# Nanobody substitutions against a MoaD/ThiS family protein

The surface this nanobody covers consists of a helix, a strand and neighbouring loops, where charged side chains surround several nonpolar ones. The target is a MoaD/ThiS family protein from Dehalococcoidia, possibly one domain of it.

Target: MKAVNNSISGVEEAVAKYTVEMFGLTSVVSGKRKAEMELGENVKLTDIVHGLKKVAPSLAGEVIHRDTDYLMEGFAFNINGRFYSDDRNLVLKESDRIILLAMATIG

Starting nanobody: DVQLVESGGGLVQPGGSLRLSCAASGRTSKIVSTGWFRQAPGKAREFVVAITFSGEIYDAVSLEGRFTISRDNAKNTVYLQINSLRPEDTAVYYCASSRVSIPDGTPRAEDYDYWGQGTLVTVSS

Modelled complex:
């Protein structure tokens, strides 16, 4: 089924692996502690949300809006220790630690 | 937006070959996977083969290696070479692309964001 040839030396693309960690409510809803995805260039939070709907579809309608790439109210990303609920300019790197959390106790 | 246009379909004799093309245009910089699906009359759409931008190839084992995918980055085009055609290969063939690649498992139609209109391949009986 799967054939892997990572030695194609004439093509270097900015495709990297991103991992979203989930704890508490988001882990319960998704049934996962981690969601892994490969994404292209200029990765923004909306790209992470888009990938989460594919990797963990149970998040749609509960944590993530079904019809947009935005989180529902009461949820946020924590990225390298800082909270982000709706940021259109943040560009993510492969090294970033990305956590999806419920923010019910933080107003 | 991304647009995908398939070409190369047609009528072919059993044992013959065809080469399908999928030309991509628009905002393609976030595409990380392109693949081919097919749908025979009365059947569900099924996965054929895909290639990631990193060069990983996923193919359906049931097709016995008769379907080969390649990519020409200069032309933003992905090709499907179909060899040893059989009547059961008759289907509409769809090109699809995704902004997300999931590292394990067979690619599913729901993983793909953009779809071409399809090109018909008919293998005479």
């Amino acid at each position: 089924m799967k054939a892997v040839n990572n030695s194609i030396s004439g093509v270097e693309e900015a495709v990297a692996k991103y991992t979203v960690e989930m704890f508490g409510l988001t882990s319960v809803v998704s049934g996962k502690r981690k969601a892994e995805m490969e994404l292209g260039e200029n990765v923004k939070l909306t790209d992470i949300v888009h990938g989460l709907k594919k990797v963990a579809p149970s998040l749609a309608g509960e944590v993530i809006h079904r019809d947009t790439d935005y989180l529902m109210e009461g949820f946020a990303f924590n990225i390298n220790g800082r909270f982000y609920s709706d940021d259109r300019n943040l560009v993510l790197k492969e090294s970033d630690r990305i956590i999806l959390l419920a923010m019910a106790t933080i107003g | 937006d991304v647009q995908l246009v398939e070409s190369g379909g047609g009528l072919v004799q059993p044992g013959g070959s065809l080469r399908l093309s999928c030309a991509a245009s628009g905002r393609t910089s976030k595409i990380v996977s392109t693949g081919w699906f097919r749908q025979a009359p009365g059947k569900a759409r099924e996965f054929v083969v895909a290639i990631t931008f990193s060069g990983e190839i996923y193919d359906a084992v049931s097709l016995e290696g008769r379907f080969t995918i390649s990519r020409d980055n200069a032309k933003n085009t992905v090709y499907l070479q179909i060899n040893s055609l059989r009547p059961e290969d008759t289907a509409v063939y769809y090109c699809a692309s995704s902004r997300v690649s999931i590292p394990d498992g067979t690619p599913r139609a729901e993983d793909y964001d953009y779809w071409g209109q399809g090109t018909l391949v008919t293998v005479s009986s």

Numbering is sequential along each chain and follows no antibody scheme. All structures and binding effects come from computer modelling, not measurement.

The binder's CDR3 lies along the target's strand (E36 to L39) and helix (D47 to V55), while CDR1 reaches the target's V15, N42 and D47. Each design is built on and compared with the template, the best sequence so far.

## S29P

Against the target, the S29P variant is predicted to perform on par with the template. In CDR1, serine only grazes the target's E41, and proline grazes G40 and E41, so little seems at stake. Binder K30 and Y58 lose some packing at no evident cost. The template stays.

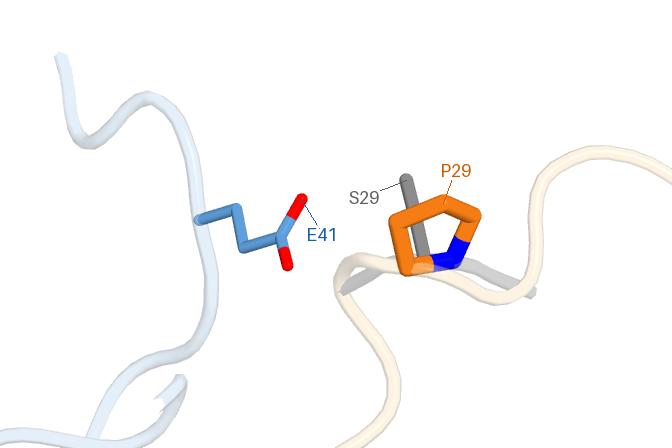
S29P near target E41, with the old side chain gray, the new one orange and target residues blue. Dashes in these pictures mark polar contacts in a single prediction; the text goes by what most predictions agree on, which may be fewer bonds.

## G55E and I57F

G55E with I57F, both in CDR2, brings no predicted change. Position 55 only brushes the target's N5 with either residue. Position 57 trades a backbone hydrogen bond with target A3 for packing against it, possibly an even exchange. Neither is kept.

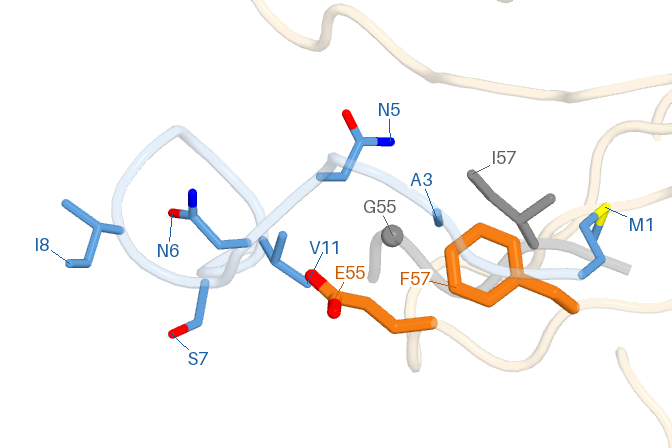
G55E and I57F with target A3, N5, I8 and nearby residues.

## S101F

With S101F, modelled binding rises. This CDR3 position keeps its backbone hydrogen bond to the target's strand at E38, and the new ring also packs on that residue. Glutamate has a nonpolar stem, and covering it plausibly outweighs the packing lost at binder K30 and Y58. This design becomes the template.

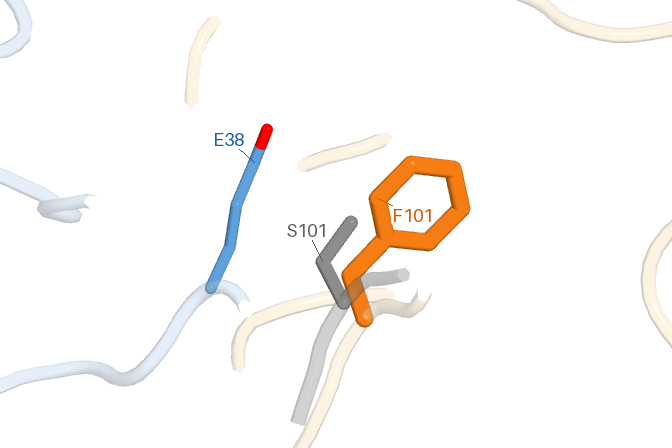
S101F beside target E38.

## I102L

I102L, in CDR3, is predicted to hurt binding. Both isomers pack on K54 and V55 of the target's helix, and binder K30 even regains its packing on D47, so the contacts do not explain the loss. Isoleucine's branching may simply fit better, and it stays.

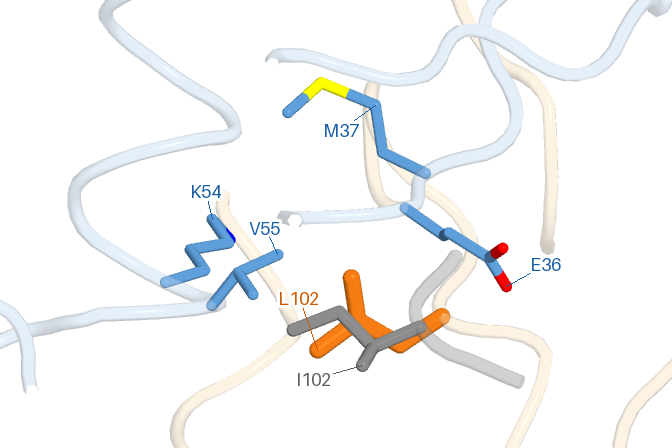
I102L with target E36, M37, K54 and V55.

## K30S

If the binder takes on K30S, its engagement is expected to be severely impaired. The CDR1 lysine forms a salt bridge with target D47 and a hydrogen bond to the backbone of N42. Serine, short and neutral, merely skims G40. Binder F53 and R108 also lose contacts, despite a new bond from S98 to target K54. Lysine, apparently an anchor, is retained.

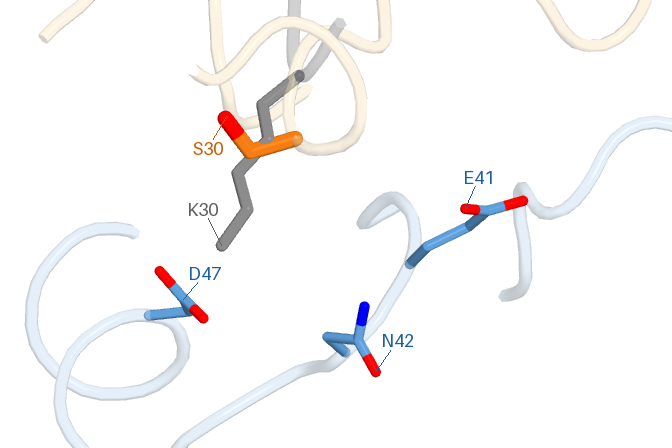
K30S with target E41, N42 and D47.

## S98E and V100R

The variant with S98E and V100R, both in CDR3, performs far worse in the model and has no reliable placement on the target. In the template, S98 lightly meets target K54, while V100 nestles against L39, H50 and G51. A long, charged arginine probably suits that snug site poorly, but the glutamate may share the blame. Both are discarded.

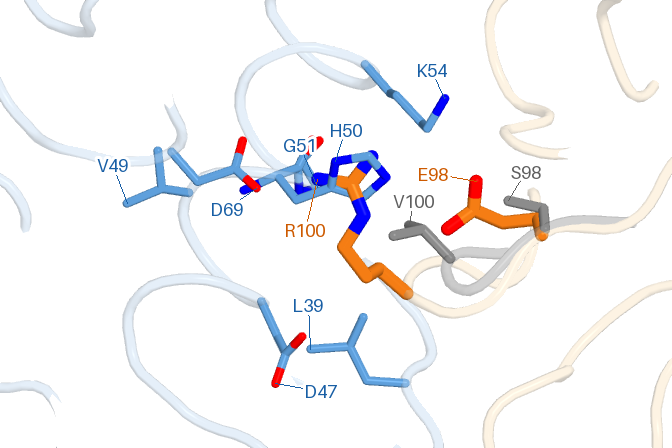
S98E and V100R laid onto the earlier design's pose, near target L39, H50, G51 and K54.

## S29H and K30Y

S29H with K30Y is a large predicted regression, again leaving the binding position uncertain. S29 has little contact to lose, whereas tyrosine cannot reproduce K30's salt bridge to target D47. That agrees with K30S, although histidine's effect is not isolated. The template stands.

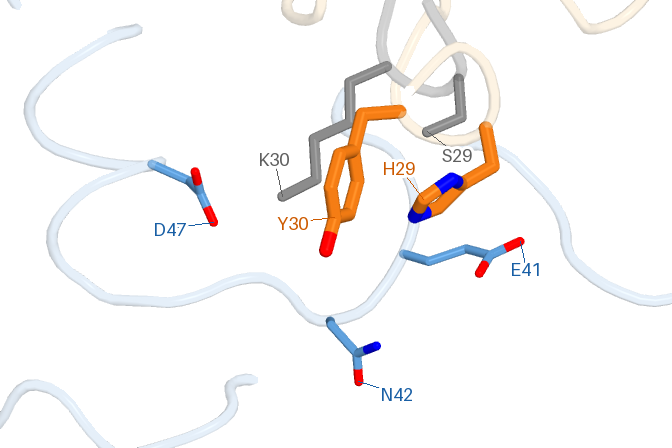
S29H and K30Y with target E41, N42 and D47.

## P103E

With P103E, computed binding drops. The CDR3 proline packs on the target's E36, whereas glutamate brings a negative charge close to E38. Repulsion and a looser loop could both contribute, and a new hydrogen bond from binder K30 to the backbone of target E41 does not compensate. Proline stays.

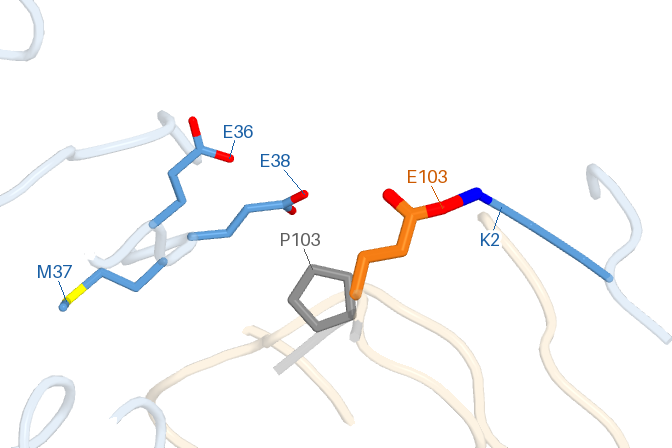
P103E beside target E36, M37 and E38.

## I102A

I102A is predicted to hurt binding badly. Alanine still packs on the target's V55 but no longer on K54. Together with I102L, this suggests that the site needs both nonpolar bulk and a particular shape. Isoleucine is kept.

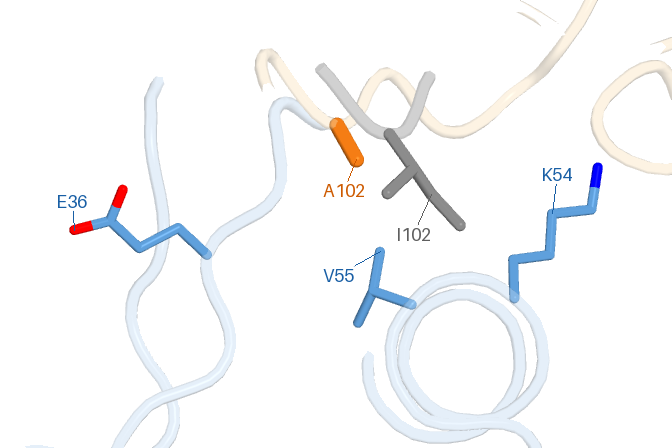
I102A with target E36, K54 and V55.

## S54M

If the binder carries S54M, its engagement will likely be greatly impaired. Neither residue makes a consistent target contact from this CDR2 position, yet the binder shifts on the target. The contacts offer no explanation, though the loop may depend on a small residue here. The substitution is dropped.

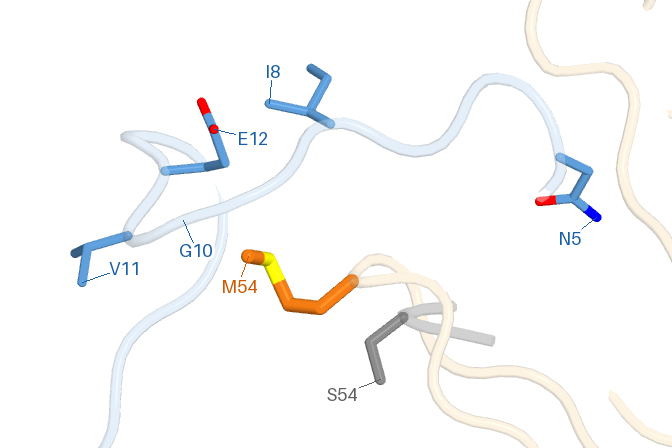
S54M near target N5, I8, G10, V11 and E12.

## R99D and D111N

Against the target, the CDR3 variant with R99D and D111N is predicted to perform worse. R99 forms salt bridges with target D47 and D69, and both packs on and hydrogen-bonds to H50. Aspartate loses all of this and only brushes E38 and L39. N111 preserves the backbone hydrogen bond to target K54, although binder R108 loses its bond to that residue. The charge reversal is the likelier cause, but neither substitution is isolated, and neither is kept.

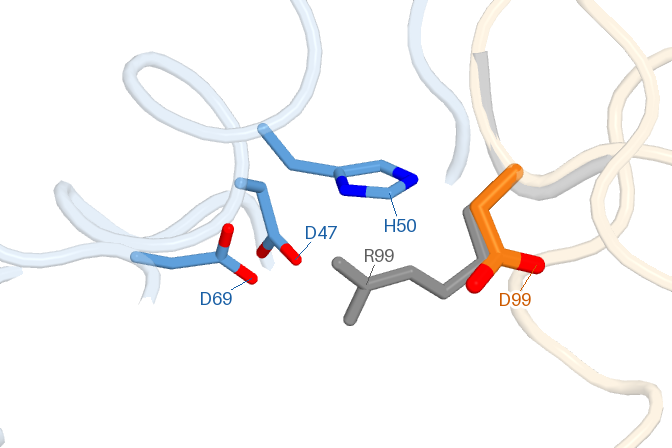
R99D with target D47, H50 and D69.

## S29F and S54T

S29F with S54T marks a steep predicted regression. Phenylalanine only grazes target E41 and N42, and threonine grazes V11. Meanwhile, binder K30 and R108 lose their hydrogen bonds to the backbone of target N42 and K54, respectively. Either larger side chain might unsettle the fit, and both serines remain.

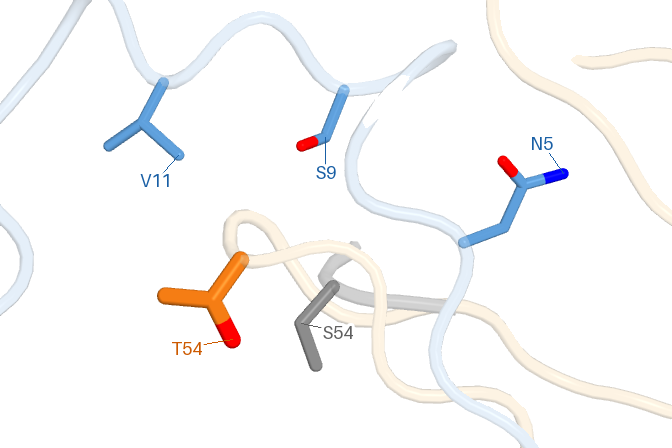
S54T near target N5, S9 and V11.

## K30I and D113R

With K30I and D113R, modelled binding falls sharply and no dependable pose emerges. Isoleucine removes K30's bonds to target D47 and N42. In CDR3, D113 hydrogen-bonds to target H50 and forms a salt bridge with K54, which arginine would tend to repel. Either change could be responsible, and the template is unchanged.

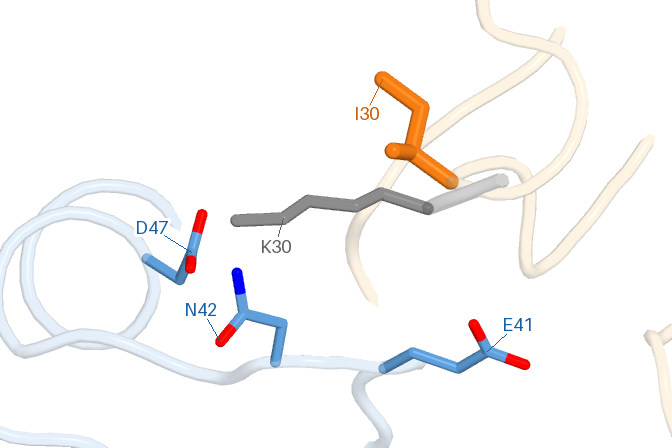
K30I laid onto the earlier design's pose, with target E41, N42 and D47.

## E56R and G105V

E56R with G105V is predicted to help binding. In CDR2, E56 sits near the like charge of target E38, and arginine removes that conflict while making only slight contact. Position 105, in CDR3, has no lasting target contact with either residue. Binder K30 regains packing on D47, though binder D104 now approaches the acidic E36. Relief of repulsion at position 56 is plausible, but valine could act through loop shape. Both enter the template.

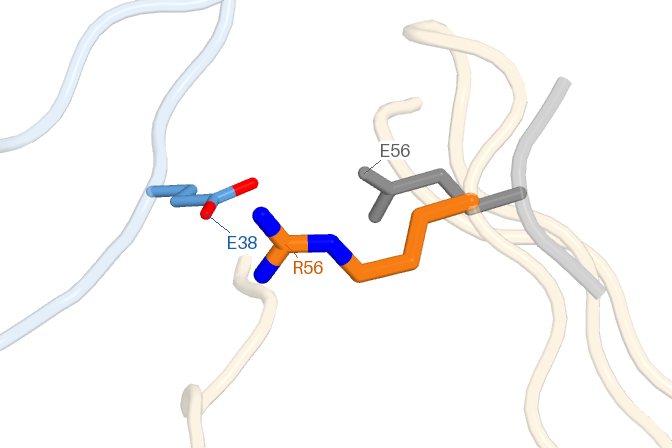
E56R beside target E38.

## P103I

If the binder adopts P103I, its engagement is expected to suffer. Isoleucine extends the packing from target E36 to K17, M37 and E38, and CDR2 gains contacts, but binder F101 stops packing on E38. More contact need not mean a better fit. Since both replacements at position 103 fare worse, proline's rigid ring probably helps shape CDR3. It stays.

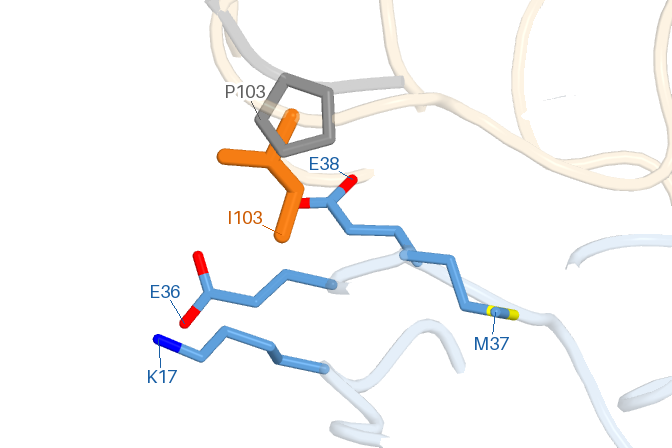
P103I with target K17, E36, M37 and E38, the old binder laid onto the new pose.

## T52S and D104G

The variant with T52S and D104G performs better in the model. In CDR2, serine lightly touches target E38, where threonine had no stable contact. Glycine removes the CDR3 charge near target E36. The binder shifts, with its S54 hydrogen-bonding to E38 and its P103 packing on M37. Reduced repulsion may allow this, though the credit cannot be divided. Both are carried forward.

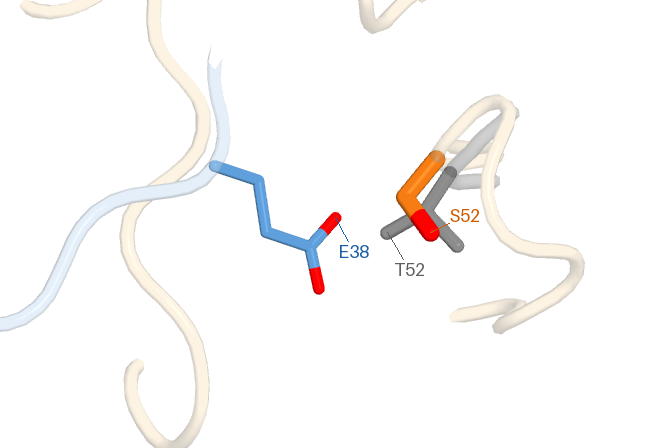
T52S beside target E38.

## The final design

The best design overall combines T52S, E56R, S101F, D104G and G105V. It is predicted to bind far better than the starting nanobody, with a confidently modelled interface. Here binder R56 forms a salt bridge with target E38, and framework residue R71 forms one with E13.

Final nanobody: DVQLVESGGGLVQPGGSLRLSCAASGRTSKIVSTGWFRQAPGKAREFVVAISFSGRIYDAVSLEGRFTISRDNAKNTVYLQINSLRPEDTAVYYCASSRVFIPGVTPRAEDYDYWGQGTLVTVSS

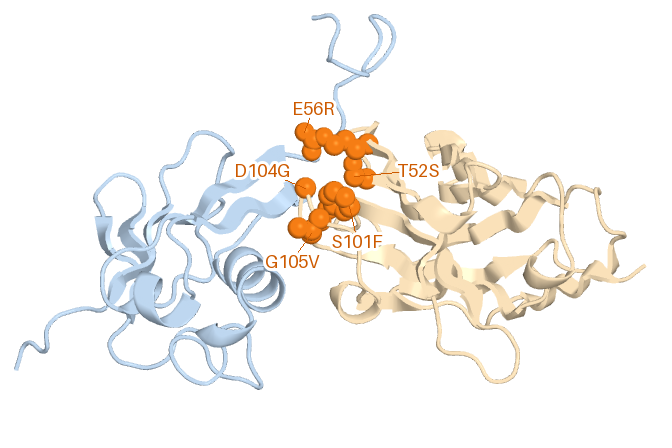
The final complex, with the target pale blue, the binder pale orange and side chains that differ from the start as orange spheres.

## What this target wants

The predictions favor matching the target's charges. Long, positive side chains at binder positions 30 and 99 meet target D47, and arginine at 56 meets E38. The target's H50 and K54 instead pair with aspartate at binder position 113. Of these, only K30 is tested alone.

They also favor closely fitted nonpolar residues in CDR3: valine at 100 against target L39 and G51, phenylalanine at 101 over E38, isoleucine at 102 against K54 and V55, and proline at 103 beside E36 and M37. In CDR2, a small serine at 54 is preferred and can hydrogen-bond to target E38.

The predictions argue against acidic side chains facing target E36 and E38, replacing K30, enlarging S54, and changing the shape of I102 or P103, even when the substitution looks conservative or adds contacts.